# Fitting a minibinder to a DUF4286 family protein

The target is a DUF4286 family protein from Pseudomonadota, or possibly one domain of it.

Target sequence: MKKEHCMPLPENLLIVEAVIDPSVEDQWNRWYDEVHLPEIVDCPGFRSGQRYVSESDEGRTYVSVYELDAPEALKGAEFASRRGWGPFGSQVKFKTRLYTRRSQILGE

The binder is a helical miniprotein of 91 residues.

Starting sequence: QKKYSPVSPEEFVEAIREFVRRFDELLKLLEEKGLKGKEAEKLRRRLTRSRNFFQLLLTDGGSDDPAFRKIDPNYLRRMFDRIRQYAAALQ

Backbone model:
């Protein structure tokens, strides 16, 4: 039997979609993976964070998915201090949204 | 109200060098205090990763990249504030 995460996703997710200028993509990914993602996940109320990439004929897009304890996590001082794009702000086109679970089917 | 003008290449490089110096000082302080446990290791890892990233910017010529000359004016302030917070937490 394969062991999967037994815990369902929480009610609230913070999801960040981003497209990065190719000229700084490697540096941005290194910063994001090694500095930014850990710092955000360390904020009170953040449970986890994962990054995904999608490649298509239209280009490459990245998605960060953060599991939250509650929407109030987004109001903390640590998150306010750490959010943003560091030195890459002018090279990122992005969209950030708070999602609330609409429906859920739990397995065994 | 103070507003950063576009930073000169020299000001950018000096700010990044200062970040590296401050992170190295914090890492030394953390080691000298002998703090152990998961919270101390998490902090050490965070400081090390940030330090190494900023050092990479200095060594890969990233400070000369025109893209970095348009840095968010508040980013430098926020990073110095964060460094100050780390220093206070180690007192």
């Amino acid at each position: 039997m394969k062991k999967e995460h037994c815990m369902p996703l929480p009610e609230n997710l913070l999801i960040v979609e981003a497209v990065i200028d190719p000229s700084v993509e490697d540096q941005w990914n290194r910063w994001y993976d090694e500095v930014h993602l850990p710092e955000i996940v360390d904020c009170p109320g953040f449970r986890s964070g994962q990054r995904y990439v999608s490649e298509s004929d239209e280009g490459r897009t990245y998605v960060s998915v953060y599991e939250l304890d509650a929407p109030e996590a987004l109001k903390g001082a640590e998150f306010a201090s750490r959010r943003g794009w560091g030195p890459f702000g002018s090279q990122v086109k992005f969209k950030t949204r708070l999602y609330t679970r609409r429906s859920q089917i739990l397995g065994e | 109200q103070k507003k950063y003008s576009p930073v000169s290449p020299e000001e950018f490089v000096e700010a990044i060098r200062e970040f590296v110096r401050r992170f190295d000082e914090l890492l030394k302080l953390l080691e000298e205090k002998g703090l152990k446990g998961k919270e101390a290791e998490k902090l050490r890892r965070r400081l090390t990763r940030s330090r190494n990233f900023f050092q990479l910017l200095l060594t890969d010529g990233g400070s000369d990249d025109p893209a970095f000359r348009k840095i968010d004016p508040n980013y430098l302030r926020r990073m110095f504030d964060r460094i100050r917070q780390y220093a206070a937490a180690l007192q």

The site spans two stretches of the target. One runs from loop residues D21, S23 and V24 into a helical surface bearing Q27, R30, W31, E34, V35, P38, E39 and D42. The other includes the loop G86, P87 and F88, flanked by helical R82, S90 and Q91.

All structures and outcomes here are predictions, with no affinity measurements behind them. Each trial modifies the best design so far, called the template, and is compared with it.

## Trial 1: A67V

With A67V in binder helix 3, the modelled interface improves. The starting design has no reliable placement on the target, whereas the variant docks with V67 against target F88. Valine's two extra methyl groups plausibly give that aromatic ring a better hydrophobic partner. The substitution is carried forward.

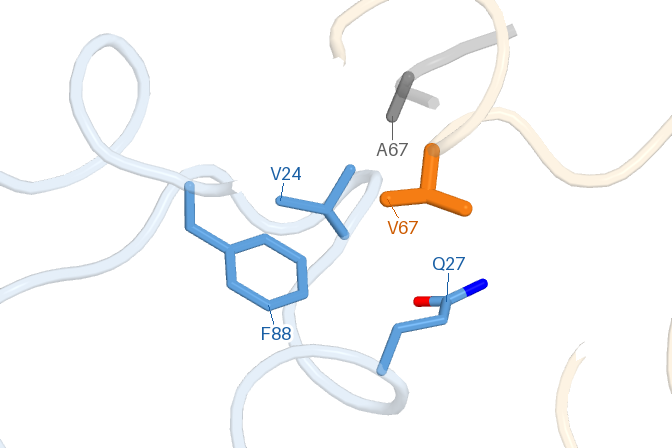
A67V near target V24, Q27 and F88, with the old binder overlaid on the new pose (old side chain gray, new orange, target residues blue). These views use one predicted model apiece and draw its polar contacts as dashes; the description keeps to bonds found in a majority of the models.

## Trial 2: R49I and Y75Q

Combining R49I and Y75Q brings a large predicted loss, and neither is kept. In the template, R49 on helix 2 lies against target E34 and P38, while Y75 on helix 4 covers target G86 and P87. The variant cannot be placed with confidence. Contacts to both stretches of the site are altered at once, so either substitution could be responsible.

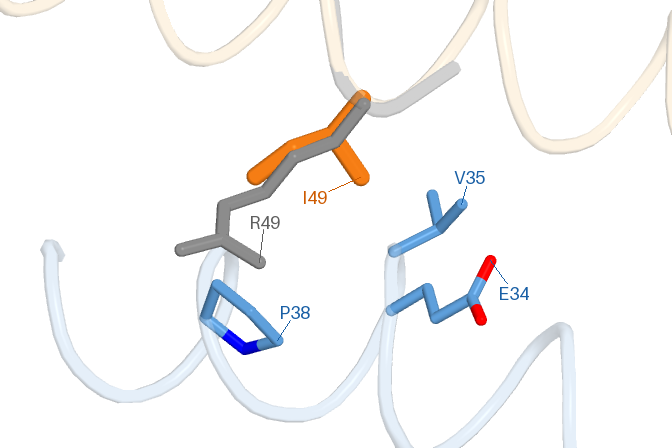
R49I overlaid on the earlier pose, beside target E34, V35 and P38.

## Trial 3: D72I

D72I is predicted to be severely damaging and is dropped. Binder D72 sits in a loop and only grazes target P87, too little contact to explain why docking becomes uncertain. Aspartate often stabilizes turns, so a branched, nonpolar replacement may disturb the loop's shape.

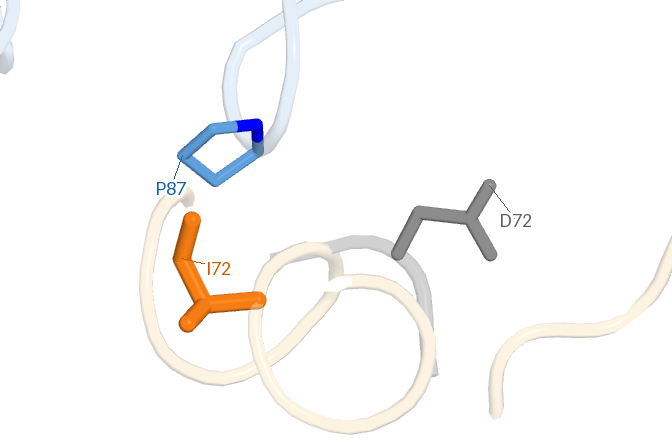
D72I overlaid on the earlier pose, beside target P87.

## Trial 4: R46A and F53H

The modelled interaction gets much weaker with R46A and F53H, both in helix 2, so the template stands. Binder R46 originally rests on target E39, near the like charge of target R82, and binder F53 nestles against target R30, W31 and V35. No dependable pose remains. Any relief of repulsion seems outweighed by shortening the arginine, making the ring polar, or both.

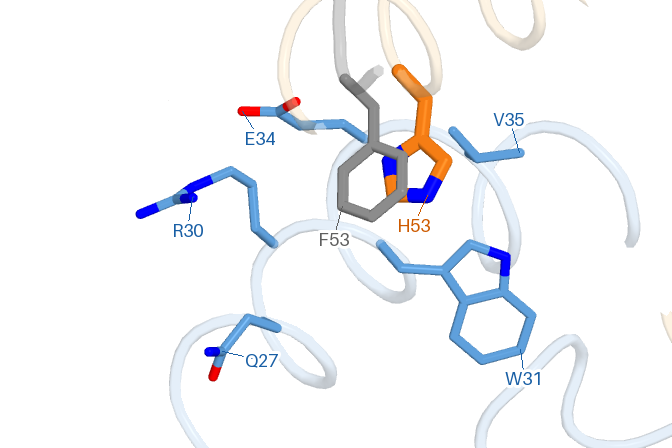
F53H with target Q27, R30, W31, E34 and V35.

## Trial 5: F53Y

F53Y alone is predicted to diminish binding sharply and is discarded. Adding one hydroxyl to the ring that meets target R30, W31 and V35 leaves the binder without a clear placement. This largely nonpolar spot probably lacks either room or a hydrogen-bond partner for it.

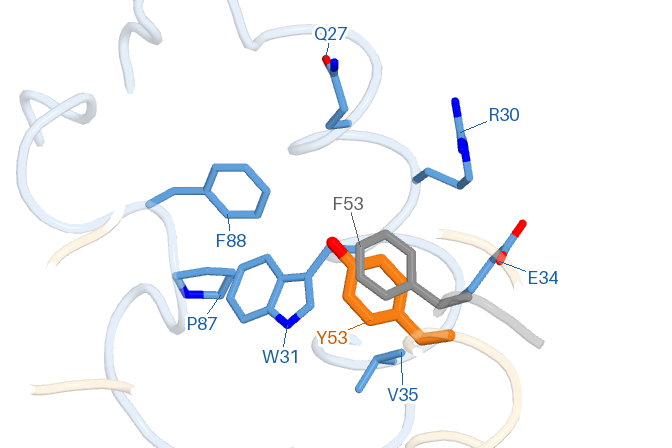
F53Y with target Q27, R30, W31, E34, V35, P87 and F88.

## Trial 6: S50Q

S50Q in helix 2 gives a predicted gain and joins the template. Serine only brushes target V35, while the longer glutamine lightly touches both V35 and E39. Elsewhere, binder V67 picks up target V24. With such light local contacts, the benefit may partly reflect better overall seating.

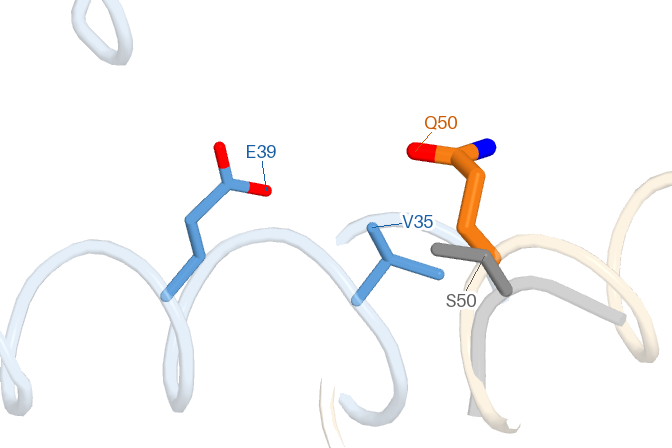
S50Q with target V35 and E39.

## Trial 7: F53L and I71T

With F53L and I71T, the modelled interface deteriorates greatly, and both are set aside. The template's F53 contacts target W31, V35 and F88, and its loop residue I71 leans on target P87. The variant has no convincing pose. Leucine lacks the broad ring and threonine offers less nonpolar surface, but their effects cannot be separated.

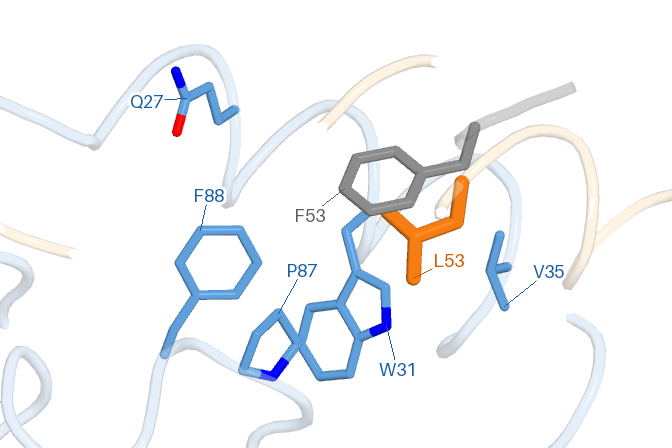
F53L with target Q27, W31, V35, P87 and F88.

## Trial 8: K42S and I71E

Pairing K42S with I71E is predicted to be highly damaging, leaving the template unchanged. Binder K42 in helix 2 scarcely reaches target D42, whereas binder I71 packs against target P87. A charge beside that proline ring is the likelier reason the pose becomes unreliable, although neither substitution is tested alone.

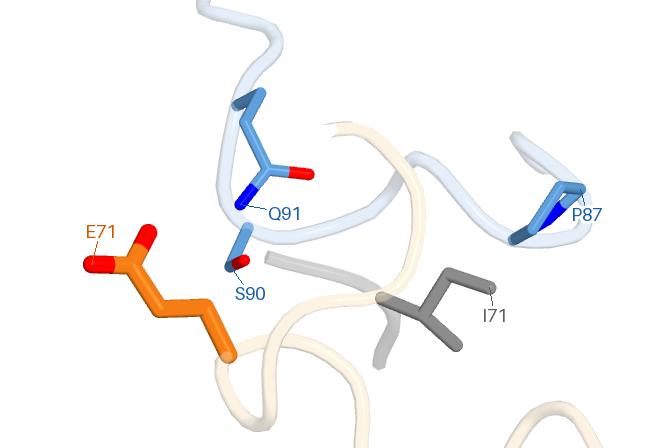
I71E overlaid on the earlier pose, beside target P87, S90 and Q91.

## Trial 9: R49M and Y86E

A large predicted loss follows R49M and Y86E, and neither is retained. Binder R49 lies along target E34 and P38, while Y86 in binder helix 4 has no consistent target contact. The variant's docking is uncertain. Methionine removes a positive charge near target E34, which may matter, but Y86E could also unsettle the binder's own fold.

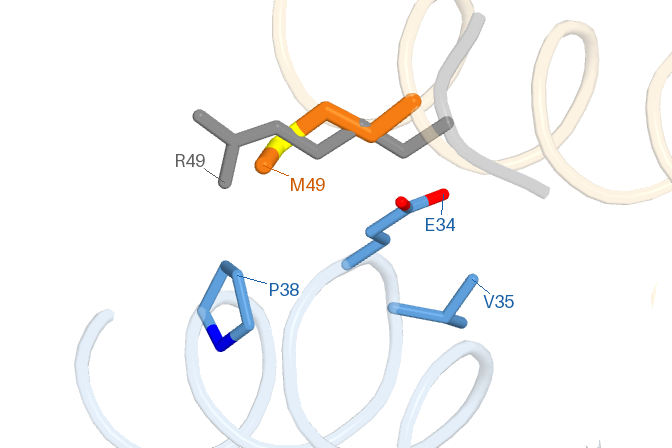
R49M with target E34, V35 and P38.

## Trial 10: Y75E

Y75E makes the modelled interaction weaker and is not kept. Tyrosine covers target G86 and P87, whereas glutamate meets target G89 in a shifted pose. Binder F12 gains target P87, and binder Q50 packs against target V35 and hydrogen-bonds to target E39.

In exchange, the binder loses R49's packing with target E34, D60's salt bridge to target R30 and K70's hydrogen bond to target S23. The tyrosine apparently helps position the whole binder.

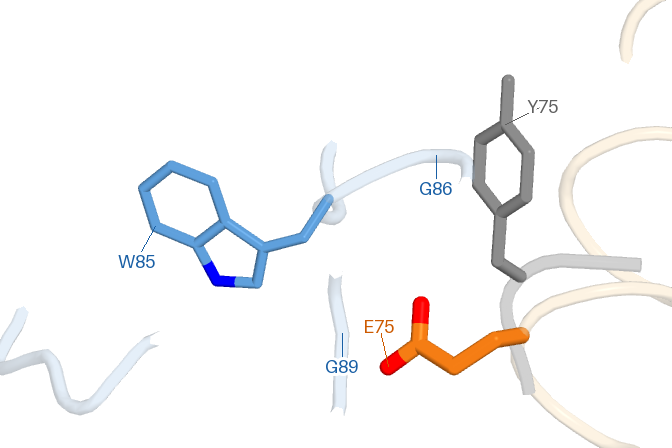
Y75E near target W85, G86 and G89, with the old binder overlaid on the new pose.

## Trial 11: R49H

R49H is predicted to diminish binding, so arginine stays. Histidine still touches target E34 and hydrogen-bonds to its backbone, but no longer reaches target P38. Binder F53 gains target P87, yet binder D60 loses target R30, and binder K70 loses target D21 and S23. Arginine's length and charge may support a seating that allows those distant polar contacts.

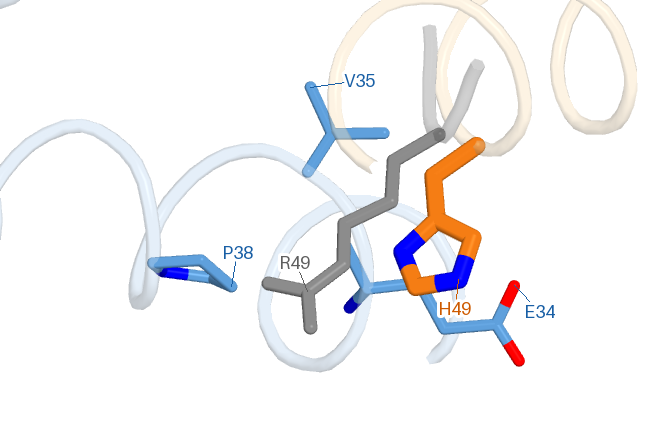
R49H with target E34, V35 and P38.

## Trial 12: L56E

L56E in helix 2 is predicted to be tolerated, with essentially no change, and the template keeps leucine. Packing against target R30 gives way to a carboxylate near the like-charged target E34, while binder P66 gains target S23. These effects may offset one another, or the position may simply be permissive.

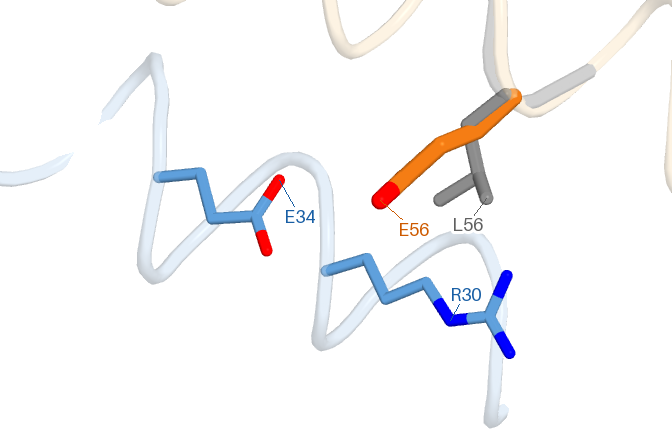
L56E with target R30 and E34.

## Trial 13: Y75W

The modelled interface deteriorates with Y75W, and tyrosine is retained. Both rings lie on target G86 and P87, so the contacts do not explain the difference. Tyrosine's size or hydroxyl may suit this loop better than the bulkier indole does.

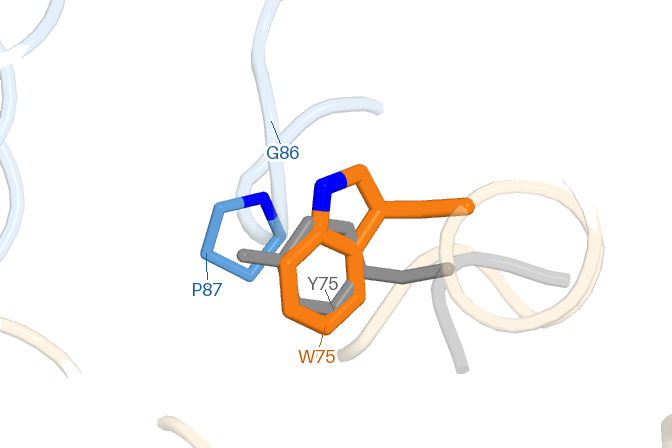
Y75W with target G86 and P87.

## Trial 14: D60E and I71M

Together, D60E and I71M are predicted to be advantageous, and both enter the template. Binder E60 in helix 2 preserves the salt bridge to target R30, and binder M71 keeps the packing against target P87. Binder F53 gains target R30 and binder P66 gains target S23, while binder V67 loses target V24. Longer, more flexible side chains of similar chemistry may ease the fit, though neither can be credited alone.

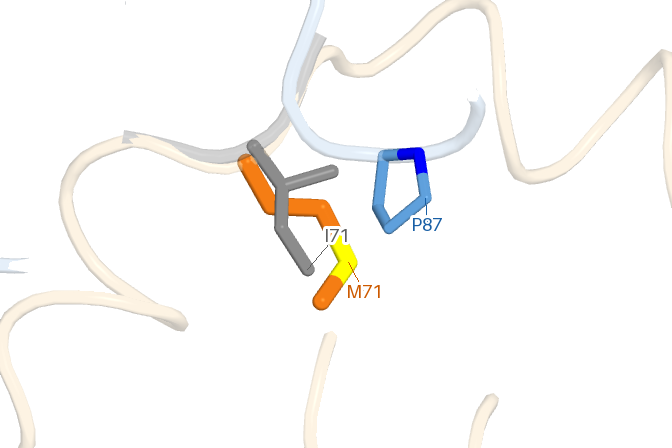
I71M with target P87.

## Trial 15: F54Y and Y75E

F54Y with Y75E produces a large predicted loss, and the pair is dropped. Binder position 54 in helix 2, previously without a stable contact, now meets target P87, while binder E75 only skims target G86, P87 and G89.

As the pose shifts, binder Q50 engages target V35 and E39, and binder V67 regains target V24. However, binder R49 leaves target E34, and binder L57 and D65 both leave target Q27. The new tyrosine does not appear to make up for the missing one.

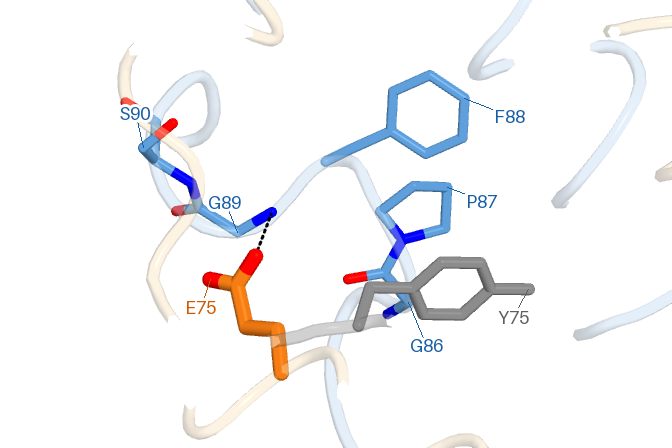
Y75E with target G86, P87, F88, G89 and S90.

## Trial 16: R21A and Y75E

With R21A and Y75E, the modelled interaction gets far weaker, and the template is unchanged. Binder position 21 in helix 1 has no lasting target contact before or after. Binder position 75 trades target G86 and P87 for G89, and the pose moves.

Binder Q50 engages target V35 and E39, and binder F54 reaches target P87. Binder R82 also moves clear of the like-charged target R82. Against that, binder E60 loses its salt bridge to target R30, and binder R78 its hydrogen bond to the target G86 backbone. R21A might add an indirect cost, but Y75E alone was tried on a different template.

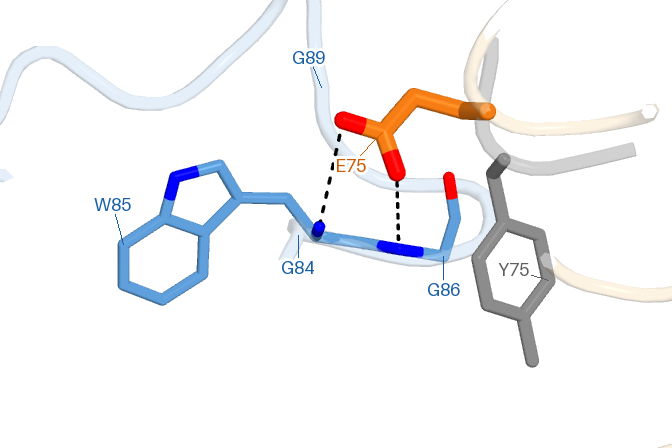
Y75E near target G84, W85, G86 and G89, with the old binder overlaid on the new pose.

## The final design

The best design carries S50Q, D60E, A67V and I71M. It has a confidently modelled interface and represents a large predicted gain over the start.

Final sequence: QKKYSPVSPEEFVEAIREFVRRFDELLKLLEEKGLKGKEAEKLRRRLTRQRNFFQLLLTEGGSDDPVFRKMDPNYLRRMFDRIRQYAAALQ

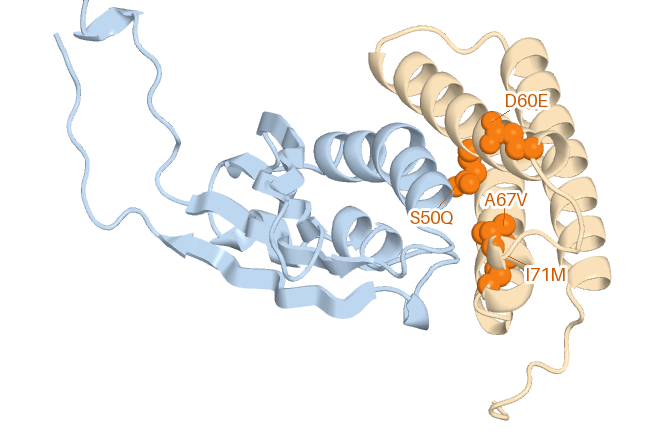
The final complex, with the target pale blue, the binder pale orange and side chains that differ from the start as orange spheres.

## What this target wants

The predictions favor a nonpolar center. Phenylalanine at binder position 53 meets target R30, W31, V35 and F88, and valine at 67 also covers target F88. The target loop at G86 and P87 is best served by tyrosine at binder position 75, and apparently by a hydrophobic residue such as methionine at 71. Aspartate is preferred over isoleucine at binder position 72, whose backbone hydrogen-bonds to that of target P87 in the final model.

Around this center, the models favor long polar side chains: binder R49 along target E34 and P38, binder Q50 near target V35 and E39, and binder E60 paired with target R30. Binder K70, R78 and R82 add polar links to target D21, G86 and E39 respectively, though these positions are never varied.

The predictions argue against tyrosine at binder position 53, histidine at 49, and glutamate or tryptophan at 75. Other replacements at 49 and 53, and polar residues at 71, also look unfavorable, but that evidence comes only from paired substitutions.